# Nanobody mutations against a DUF1492 protein

An exposed isoleucine, a hydrophobic foothold among charged side chains, marked the helical binding site on a DUF1492 domain-containing protein from Lachnoanaerobaculum. Every structure and outcome here reflected a computational view of the interface rather than a laboratory measurement.

Target sequence: MTAKEYLRQLKTLDCLIKAKELEKERLISLAEKVSVSLSEKVQGGSGGGAENAIVDSVDLEKEITADIKKLVELLEEARGFINKLDNERYKAVLSMRYISDMTFETIADTMHYSLGTIHNLHARGLKEFDKVFSEKK

Starting nanobody: EVQLVESGGGLVQPGRSLTLSCAASGFTSGNPQMGWYRQAPGKQRELVAAISSGGTNYADSVKGRFTISRDNAKNSIYLQMNSLRPEDTALYYCARVYYRHGYWLAFYWGQGTQVTVSS

Structure prediction before any mutation:
């Protein structure tokens, strides 16, 4: 796994967690709608749709929890690698980008650099990160 | 492995105080973000208080009454609960948490300690 692939998995996992949280919210909302509809109708129907949505939402909650655990472990590990870099500007850019999940525009504003300078520092920082990451044999 | 052990729950009268304790172990980080959650019967777990290197956060329903604190030498966090109300009755959980996108996400849990506020 390359250093760039390693760092990108943080964002991928974060996006996956968000997607699962939205799916869970929709399942809960579906269960509430089915419950209301059944209470307005003559008794005798099955509640399987609401029950299935509730069960699916519990399963998703377990998956979300596991994914958060993995994300936090990866963030802590990535912070450790970034802290081994010698250049403080590389540390700052990589930490803001990958640990704090900031956009390049926000990083540029925070550090009072141009966007082009931030992209350059990021590229150079990744090159140094790759050296540190590759040392773990 | 991460272990979180709560203690200090019990039955108390409204207006009284309790202190919850959580002994934490198995962390590789020296200053993990931690929190207290509660779950009343038939309700979802909700965040009560969180503590990090950047400070503390509280649910609106407990602000001014509850205080979260940490003792790093004992690897412990505490929840001081003052002016307890019947609606504070719940199973209280210690949790390891992470702040993301404006909210706290819990990913390690203790087994819980029951707090019951009743006259």
């Amino acid at each position: 796994m390359t250093a760039k692939e390693y760092l990108r998995q943080l964002k991928t996992l974060d996006c996956l967690i968000k997607a699962k949280e939205l799916e869970k919210e929709r399942l809960i909302s579906l269960a509430e709608k089915v419950s209301v509809s059944l209470s307005e109708k003559v008794q005798g129907g099955s509640g399987g749709g609401a029950e299935n949505a509730i069960v699916d939402s519990v399963d998703l909650e377990k998956e979300i929890t596991a994914d958060i655990k993995k994300l936090v472990e990866l963030l802590e590990e990535a912070r450790g690698f970034i802290n081994k870099l010698d250049n403080e500007r590389y540390k700052a850019v990589l930490s803001m980008r990958y640990i704090s999940d900031m956009t390049f525009e926000t990083i540029a504003d925070t550090m009072h650099y141009s966007l082009g300078t931030i992209h350059n520092l990021h590229a150079r920082g990744l090159k140094e990160f790759d050296k540190v990451f590759s040392e773990k044999k | 492995e991460v272990q979180l052990v709560e203690s200090g729950g019990g039955l108390v009268q409204p207006g009284r105080s309790l202190t919850l304790s959580c002994a934490a172990s198995g962390f590789t980080s020296g200053n993990p973000q931690m929190g207290w959650y509660r779950q009343a019967p038939g309700k979802q777990r909700e965040l009560v208080a969180a503590i990090s290197s950047g400070g503390t956060n509280y649910a609106d329903s407990v602000k001014g009454r509850f205080t979260i604190s940490r003792d790093n030498a004992k690897n412990s966090i505490y929840l001081q609960m003052n002016s307890l109300r019947p609606e504070d009755t719940a199973l209280y959980y210690c949790a390891r948490v992470y702040y993301r996108h404006g909210y706290w996400l819990a990913f390690y849990w203790g087994q819980g300690t029951q707090v019951t506020v009743s006259s």

Numbering ran sequentially along each chain. The starting design, the first lead, relied on its CDR3 loop. Its Tyr98, Leu105, Phe107 and Tyr108 together covered target Ile68, Lys69, Val72 and Leu75. On either side, binder Arg96 paired with target Glu76, and binder Arg100 and His101 engaged target Asp14.

## Mutant 1: His98, Arg103 and Lys107

With histidine in place of Tyr98, arginine in place of Tyr103 and lysine in place of Phe107, binding was expected to weaken. No reliable pose emerged. Binder Tyr98 and Phe107 had both covered target Val72, which polar replacements may have suited poorly.

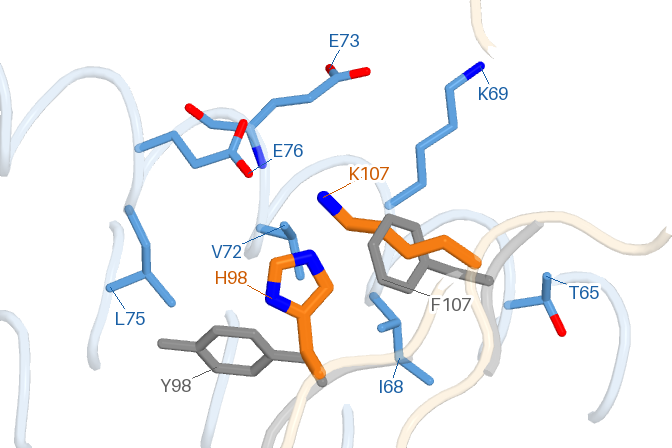
Binder mutations to Lys107 and His98, overlaid on the earlier pose near target Ile68, Lys69 and Val72, with old side chains gray, new ones orange and target residues blue. These views use one predicted model apiece and draw its polar contacts as dashes; some don't hold up in repeat predictions, and the text doesn't count them.

## Mutant 2: Ile107

For isoleucine in place of Phe107, the prediction was worse binding. The ring had spanned target Ile68, Lys69 and Val72. A smaller, branched side chain perhaps covered less, although the mutant's placement was uncertain.

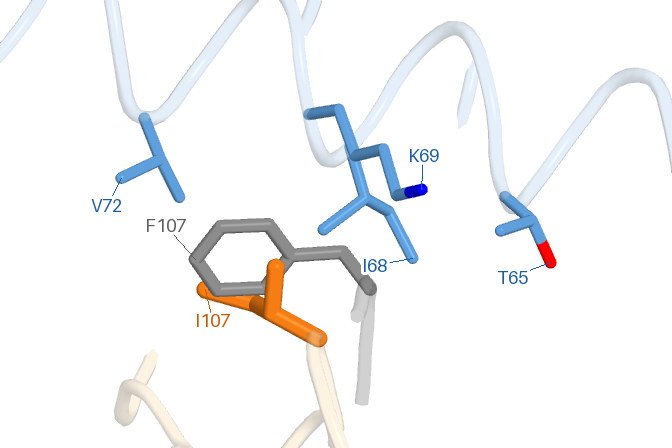
Isoleucine in place of binder Phe107, near target Ile68, Lys69 and Val72.

## Mutant 3: Ser100 and Tyr107

With serine in place of Arg100 and tyrosine in place of Phe107, predicted binding was reduced. The pose was unresolved, but serine could not have preserved arginine's salt bridge to target Asp14. Either mutation might have been responsible.

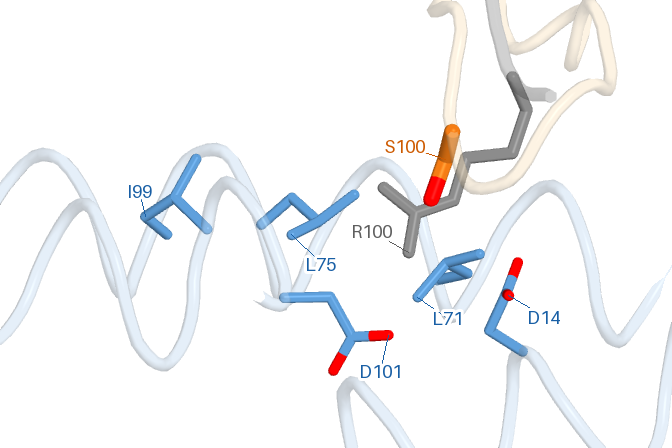
Serine in place of binder Arg100, near target Asp14 and Leu71.

## Mutant 4: Trp103 and Arg106

With tryptophan in place of Tyr103 and arginine in place of Ala106, modelled binding was weaker than for the current lead. Binder Tyr103 had lacked a steady partner, and Ala106 had only grazed target Ile68. Without a dependable new pose, the contacts offered no explanation.

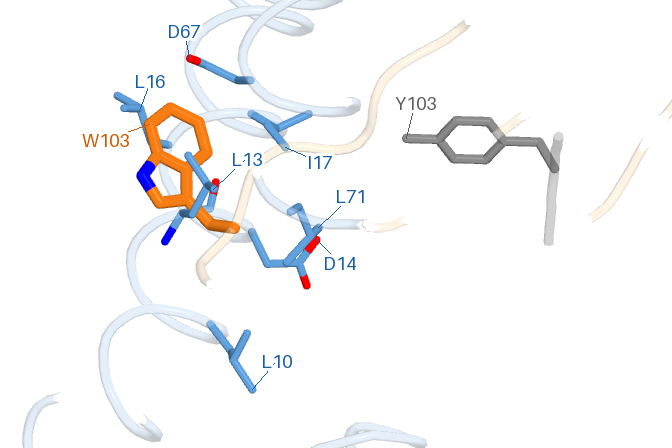
Tryptophan in place of binder Tyr103, overlaid on the earlier pose near target Asp14 and Ile17.

## Mutant 5: Lys96, Trp101 and Lys108

With lysine in place of Arg96, tryptophan in place of His101 and lysine in place of Tyr108, the nanobody ranked below the current lead in predicted binding. The original residues had met target Glu76, Asp14 and Lys69, respectively. No clear pose formed, possibly because several attachments were disturbed together.

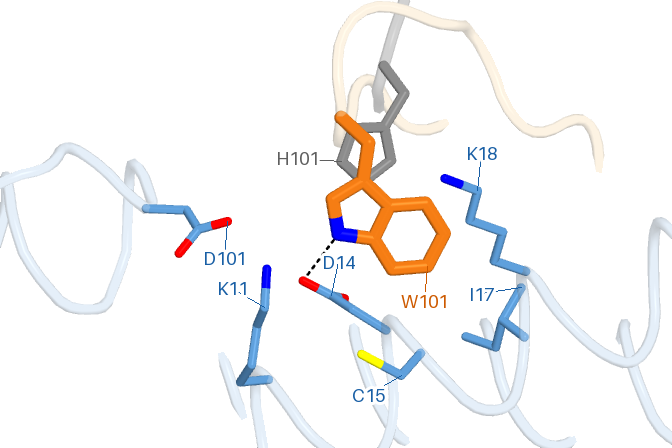
Tryptophan in place of binder His101, near target Asp14 and Lys18.

## Mutant 6: Thr29 and Glu96

When threonine stood in place of Ser29 and glutamate in place of Arg96, binding was expected to weaken. Binder Ser29 had merely brushed target Glu76, whereas Arg96 had formed a salt bridge with it. Charge reversal plausibly brought repulsion, though the geometry was uncertain. The starting design remained the lead.

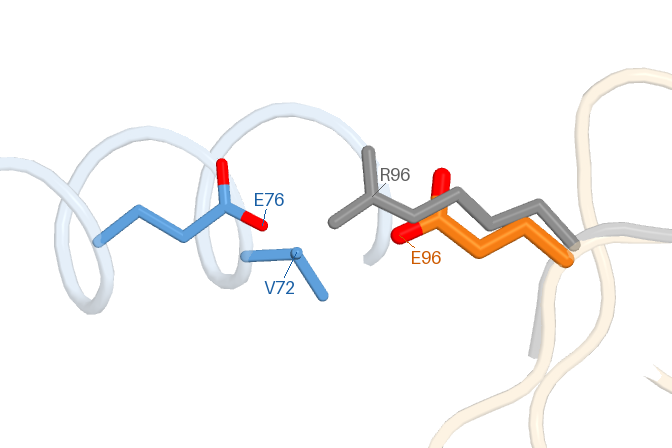
Glutamate in place of binder Arg96, overlaid on the earlier pose near target Val72 and Glu76.

## Mutant 7: Val105

For valine in place of Leu105, the prediction was far better binding. Leucine had touched target Ile68; valine met both Thr65 and Ile68 in a shifted pose. Binder Tyr98 traded target Leu75 for Ile68, and binder Arg100 reached target Ile17 and Glu21. Binder His101 lost its hydrogen bond to target Asp14, and binder Phe107 left target Ile68. The shorter side chain apparently let the loop settle more favorably, and this mutant became the lead.

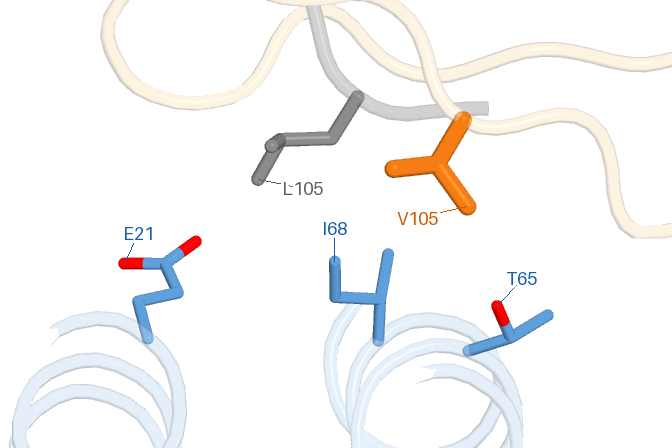
Valine in place of binder Leu105, near target Thr65 and Ile68.

## Mutant 8: Met98, Tyr100 and Ile108

With methionine in place of Tyr98, tyrosine in place of Arg100 and isoleucine in place of Tyr108, predicted binding was greatly reduced. The mutations removed rings from target Ile68, Val72 and Lys69, along with salt bridges to target Asp14 and Glu21. No trustworthy pose showed which loss mattered.

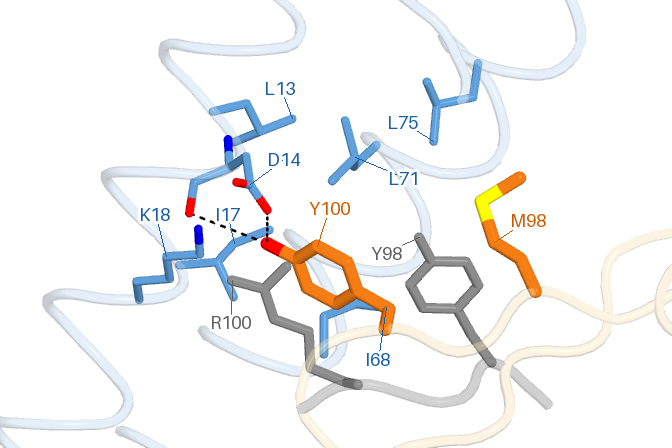
Binder mutations to Tyr100 and Met98, near target Asp14, Ile17 and Ile68.

## Mutant 9: Ala29 and Tyr100

With alanine in place of Ser29 and tyrosine in place of Arg100, modelled binding was stronger than for the current lead. Tyrosine gave up arginine's salt bridges but hydrogen-bonded to target Asp14, kept the packing against Ile17, Glu21 and Ile68, and reached Leu71. A ring with a polar tip seemed suited to this mixed surface. Alanine rested against target Glu76, while binder His101 and Tyr108 gained hydrogen bonds to target Asp14 and Lys69, respectively. Both mutations were carried forward, their contributions unseparated.

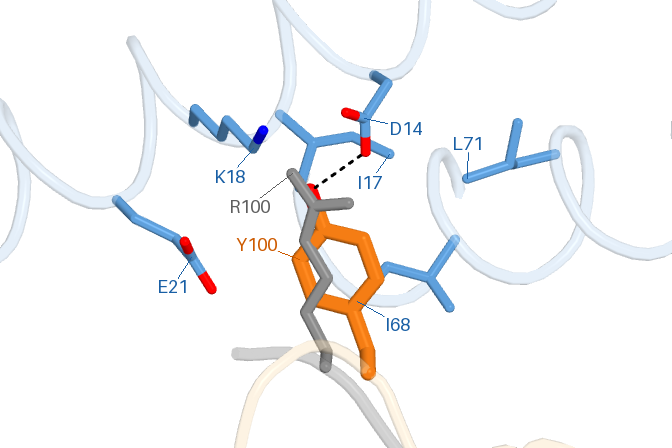
Tyrosine in place of binder Arg100, near target Asp14, Ile17 and Leu71.

## Mutant 10: Leu100, Ile103 and Asn107

With leucine in place of Tyr100, isoleucine in place of Tyr103 and asparagine in place of Phe107, the nanobody ranked far below the current lead in predicted binding. It could not be placed reliably. The aliphatic replacements lacked the hydroxyls for bonding to target Asp14 and Glu21, and asparagine probably covered target Val72 poorly.

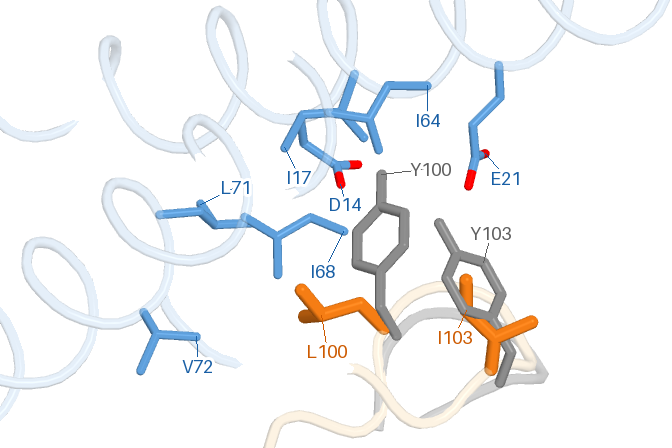
Binder mutations to Leu100 and Ile103, overlaid on the earlier pose near target Asp14 and Glu21.

## Mutant 11: Arg103 and Thr107

When arginine stood in place of Tyr103 and threonine in place of Phe107, binding was expected to weaken sharply. Arginine exchanged a hydrogen bond to target Glu21 for salt bridges to Glu21 and Glu61, but approached the like-charged Lys24. Threonine still touched target Lys69 and Val72, adding a backbone hydrogen bond with Lys69. Elsewhere, binder Ala29 left target Glu76, and binder Tyr108 lost its hydrogen bond. These mixed changes did not readily explain so large a decline.

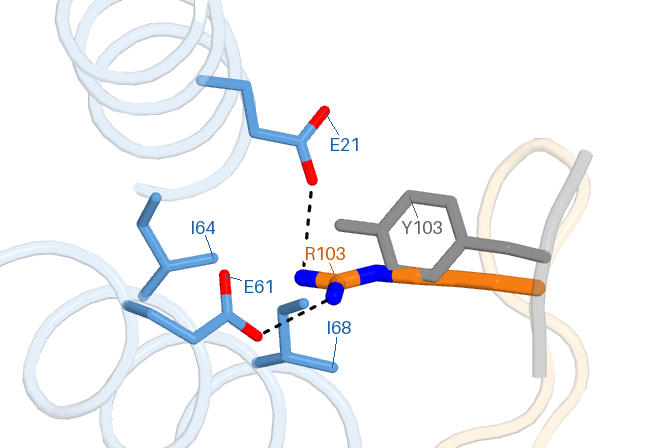
Arginine in place of binder Tyr103, near target Glu21 and Glu61.

## Mutant 12: Ser29, Arg103 and Glu107

For serine in place of Ala29, arginine in place of Tyr103 and glutamate in place of Phe107, the prediction was better binding. Arginine again bridged target Glu21 and Glu61 near Lys24, and now also lay against Ile68. Glutamate gave up target Val72 but formed a salt bridge with Lys69, which exchanged binder Tyr108 for Tyr98 as a packing partner. Binder Ser29 and Gln33 gained hydrogen bonds to target Glu76, as did binder Ser53 to target Arg79.

Because the preceding mutant also carried Arg103, the difference between them pointed to binder positions 29 and 107. All three mutations entered the lead.

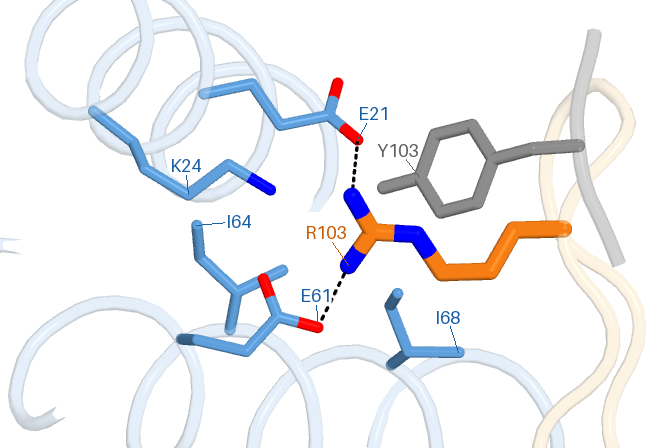
Arginine in place of binder Tyr103, near target Glu21, Lys24 and Glu61.

## Mutant 13: Met33 and Phe107

With methionine in place of Gln33 and phenylalanine in place of Glu107, predicted binding was greatly reduced. Glutamine had touched target Val72 and made a backbone hydrogen bond with Glu76; methionine found no lasting partner. Phenylalanine regained target Val72 but sacrificed the Lys69 salt bridge. Binder Ser29 and Ser53 also lost their hydrogen bonds, suggesting that packing could not replace this polar network.

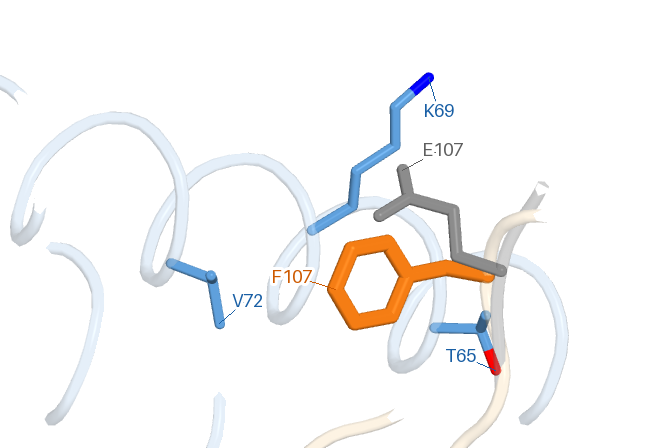
Phenylalanine in place of binder Glu107, near target Lys69 and Val72, with the old binder overlaid on the new pose.

## Mutant 14: Thr29, Phe100 and Asn103

With threonine in place of Ser29, phenylalanine in place of Tyr100 and asparagine in place of Arg103, modelled binding was far weaker than for the current lead. Threonine lost target Glu76, and phenylalanine kept its packing but no longer hydrogen-bonded to target Asp14. Asparagine offered a hydrogen bond to target Glu21 instead of salt bridges. The polar losses probably accumulated.

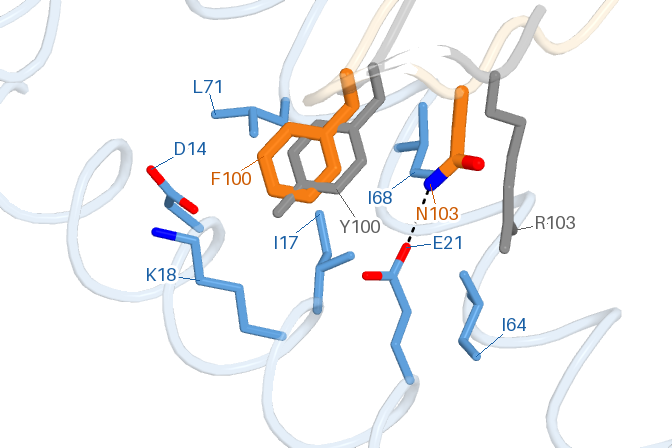
Binder mutations to Phe100 and Asn103, near target Asp14, Ile17 and Glu21.

## Mutant 15: Phe98

With phenylalanine in place of Tyr98, the nanobody ranked far below the current lead in predicted binding. The ring still met target Lys69 and Val72 but lost its packing and hydrogen bond with Glu73. Hydrogen bonds from binder Ser29, Gln33 and Ser53 also vanished, suggesting that the hydroxyl helped align the neighboring loops with the target.

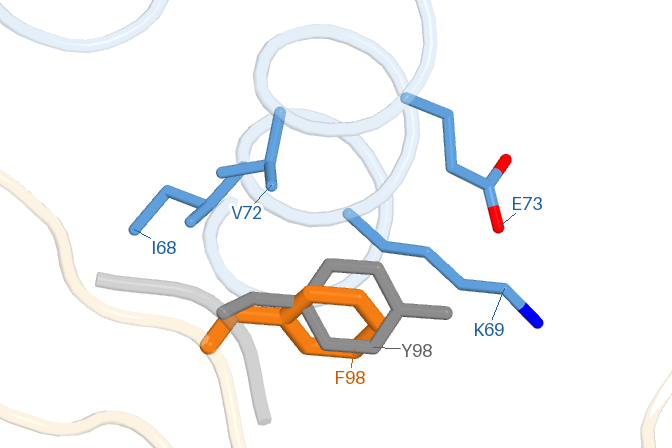
Phenylalanine in place of binder Tyr98, near target Lys69, Val72 and Glu73.

## Mutant 16: His98

When histidine stood in place of Tyr98, binding was expected to weaken sharply. No convincing pose emerged. Although histidine can form hydrogen bonds, it was perhaps too short to reach target Glu73 while covering Lys69 and Val72.

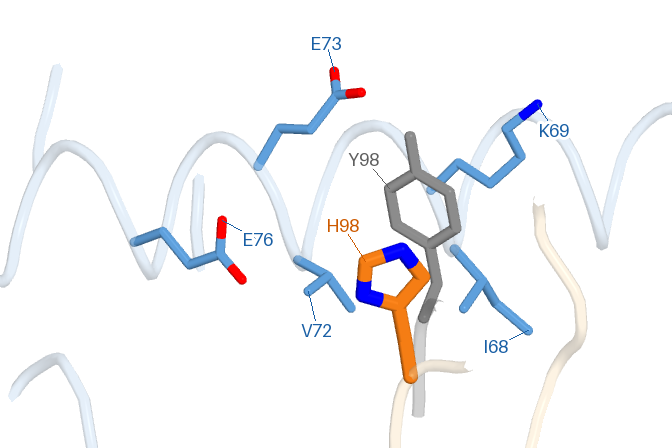
Histidine in place of binder Tyr98, near target Lys69, Val72 and Glu73.

## What the predictions favored

Mutant 12 was the best design, differing from the start by Tyr100, Arg103, Val105 and Glu107. Its predicted binding was far better than the start's, and its interface was modelled with moderate confidence.

Final nanobody: EVQLVESGGGLVQPGRSLTLSCAASGFTSGNPQMGWYRQAPGKQRELVAAISSGGTNYADSVKGRFTISRDNAKNSIYLQMNSLRPEDTALYYCARVYYYHGRWVAEYWGQGTQVTVSS

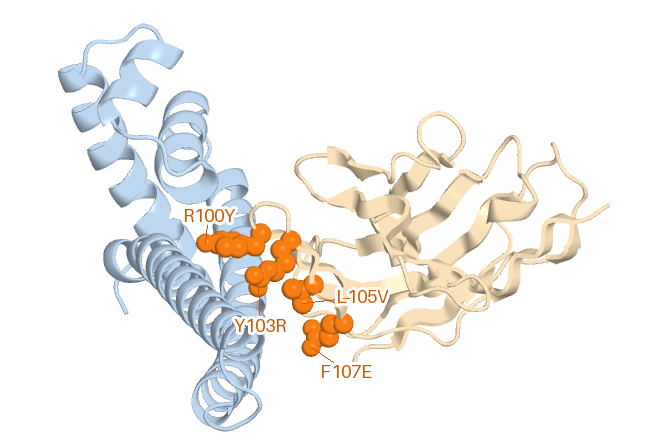
The final complex, with the target pale blue, the binder pale orange and side chains that differ from the start as orange spheres.

The predictions favored a binder that combined packing with polar bonds. Tyrosine at position 98 covered target Val72 while bonding to Glu73, and tyrosine at 100 covered target Ile17, Ile68 and Leu71 while bonding to Asp14. Compact valine was preferred to leucine at 105. Around this core, binder Arg96, Arg103 and Glu107 complemented target Glu76, the Glu21 and Glu61 pair, and Lys69, respectively. Binder Ser29, Gln33 and Ser53 added hydrogen bonds at target Glu76 and Arg79.

Single mutations supported binder Tyr98 and Val105 most directly; the other preferences rested on combined mutations or contacts alone. The predictions argued against removing the tyrosine hydroxyls, reversing the charge at binder position 96, or trading the polar rim for hydrophobic bulk.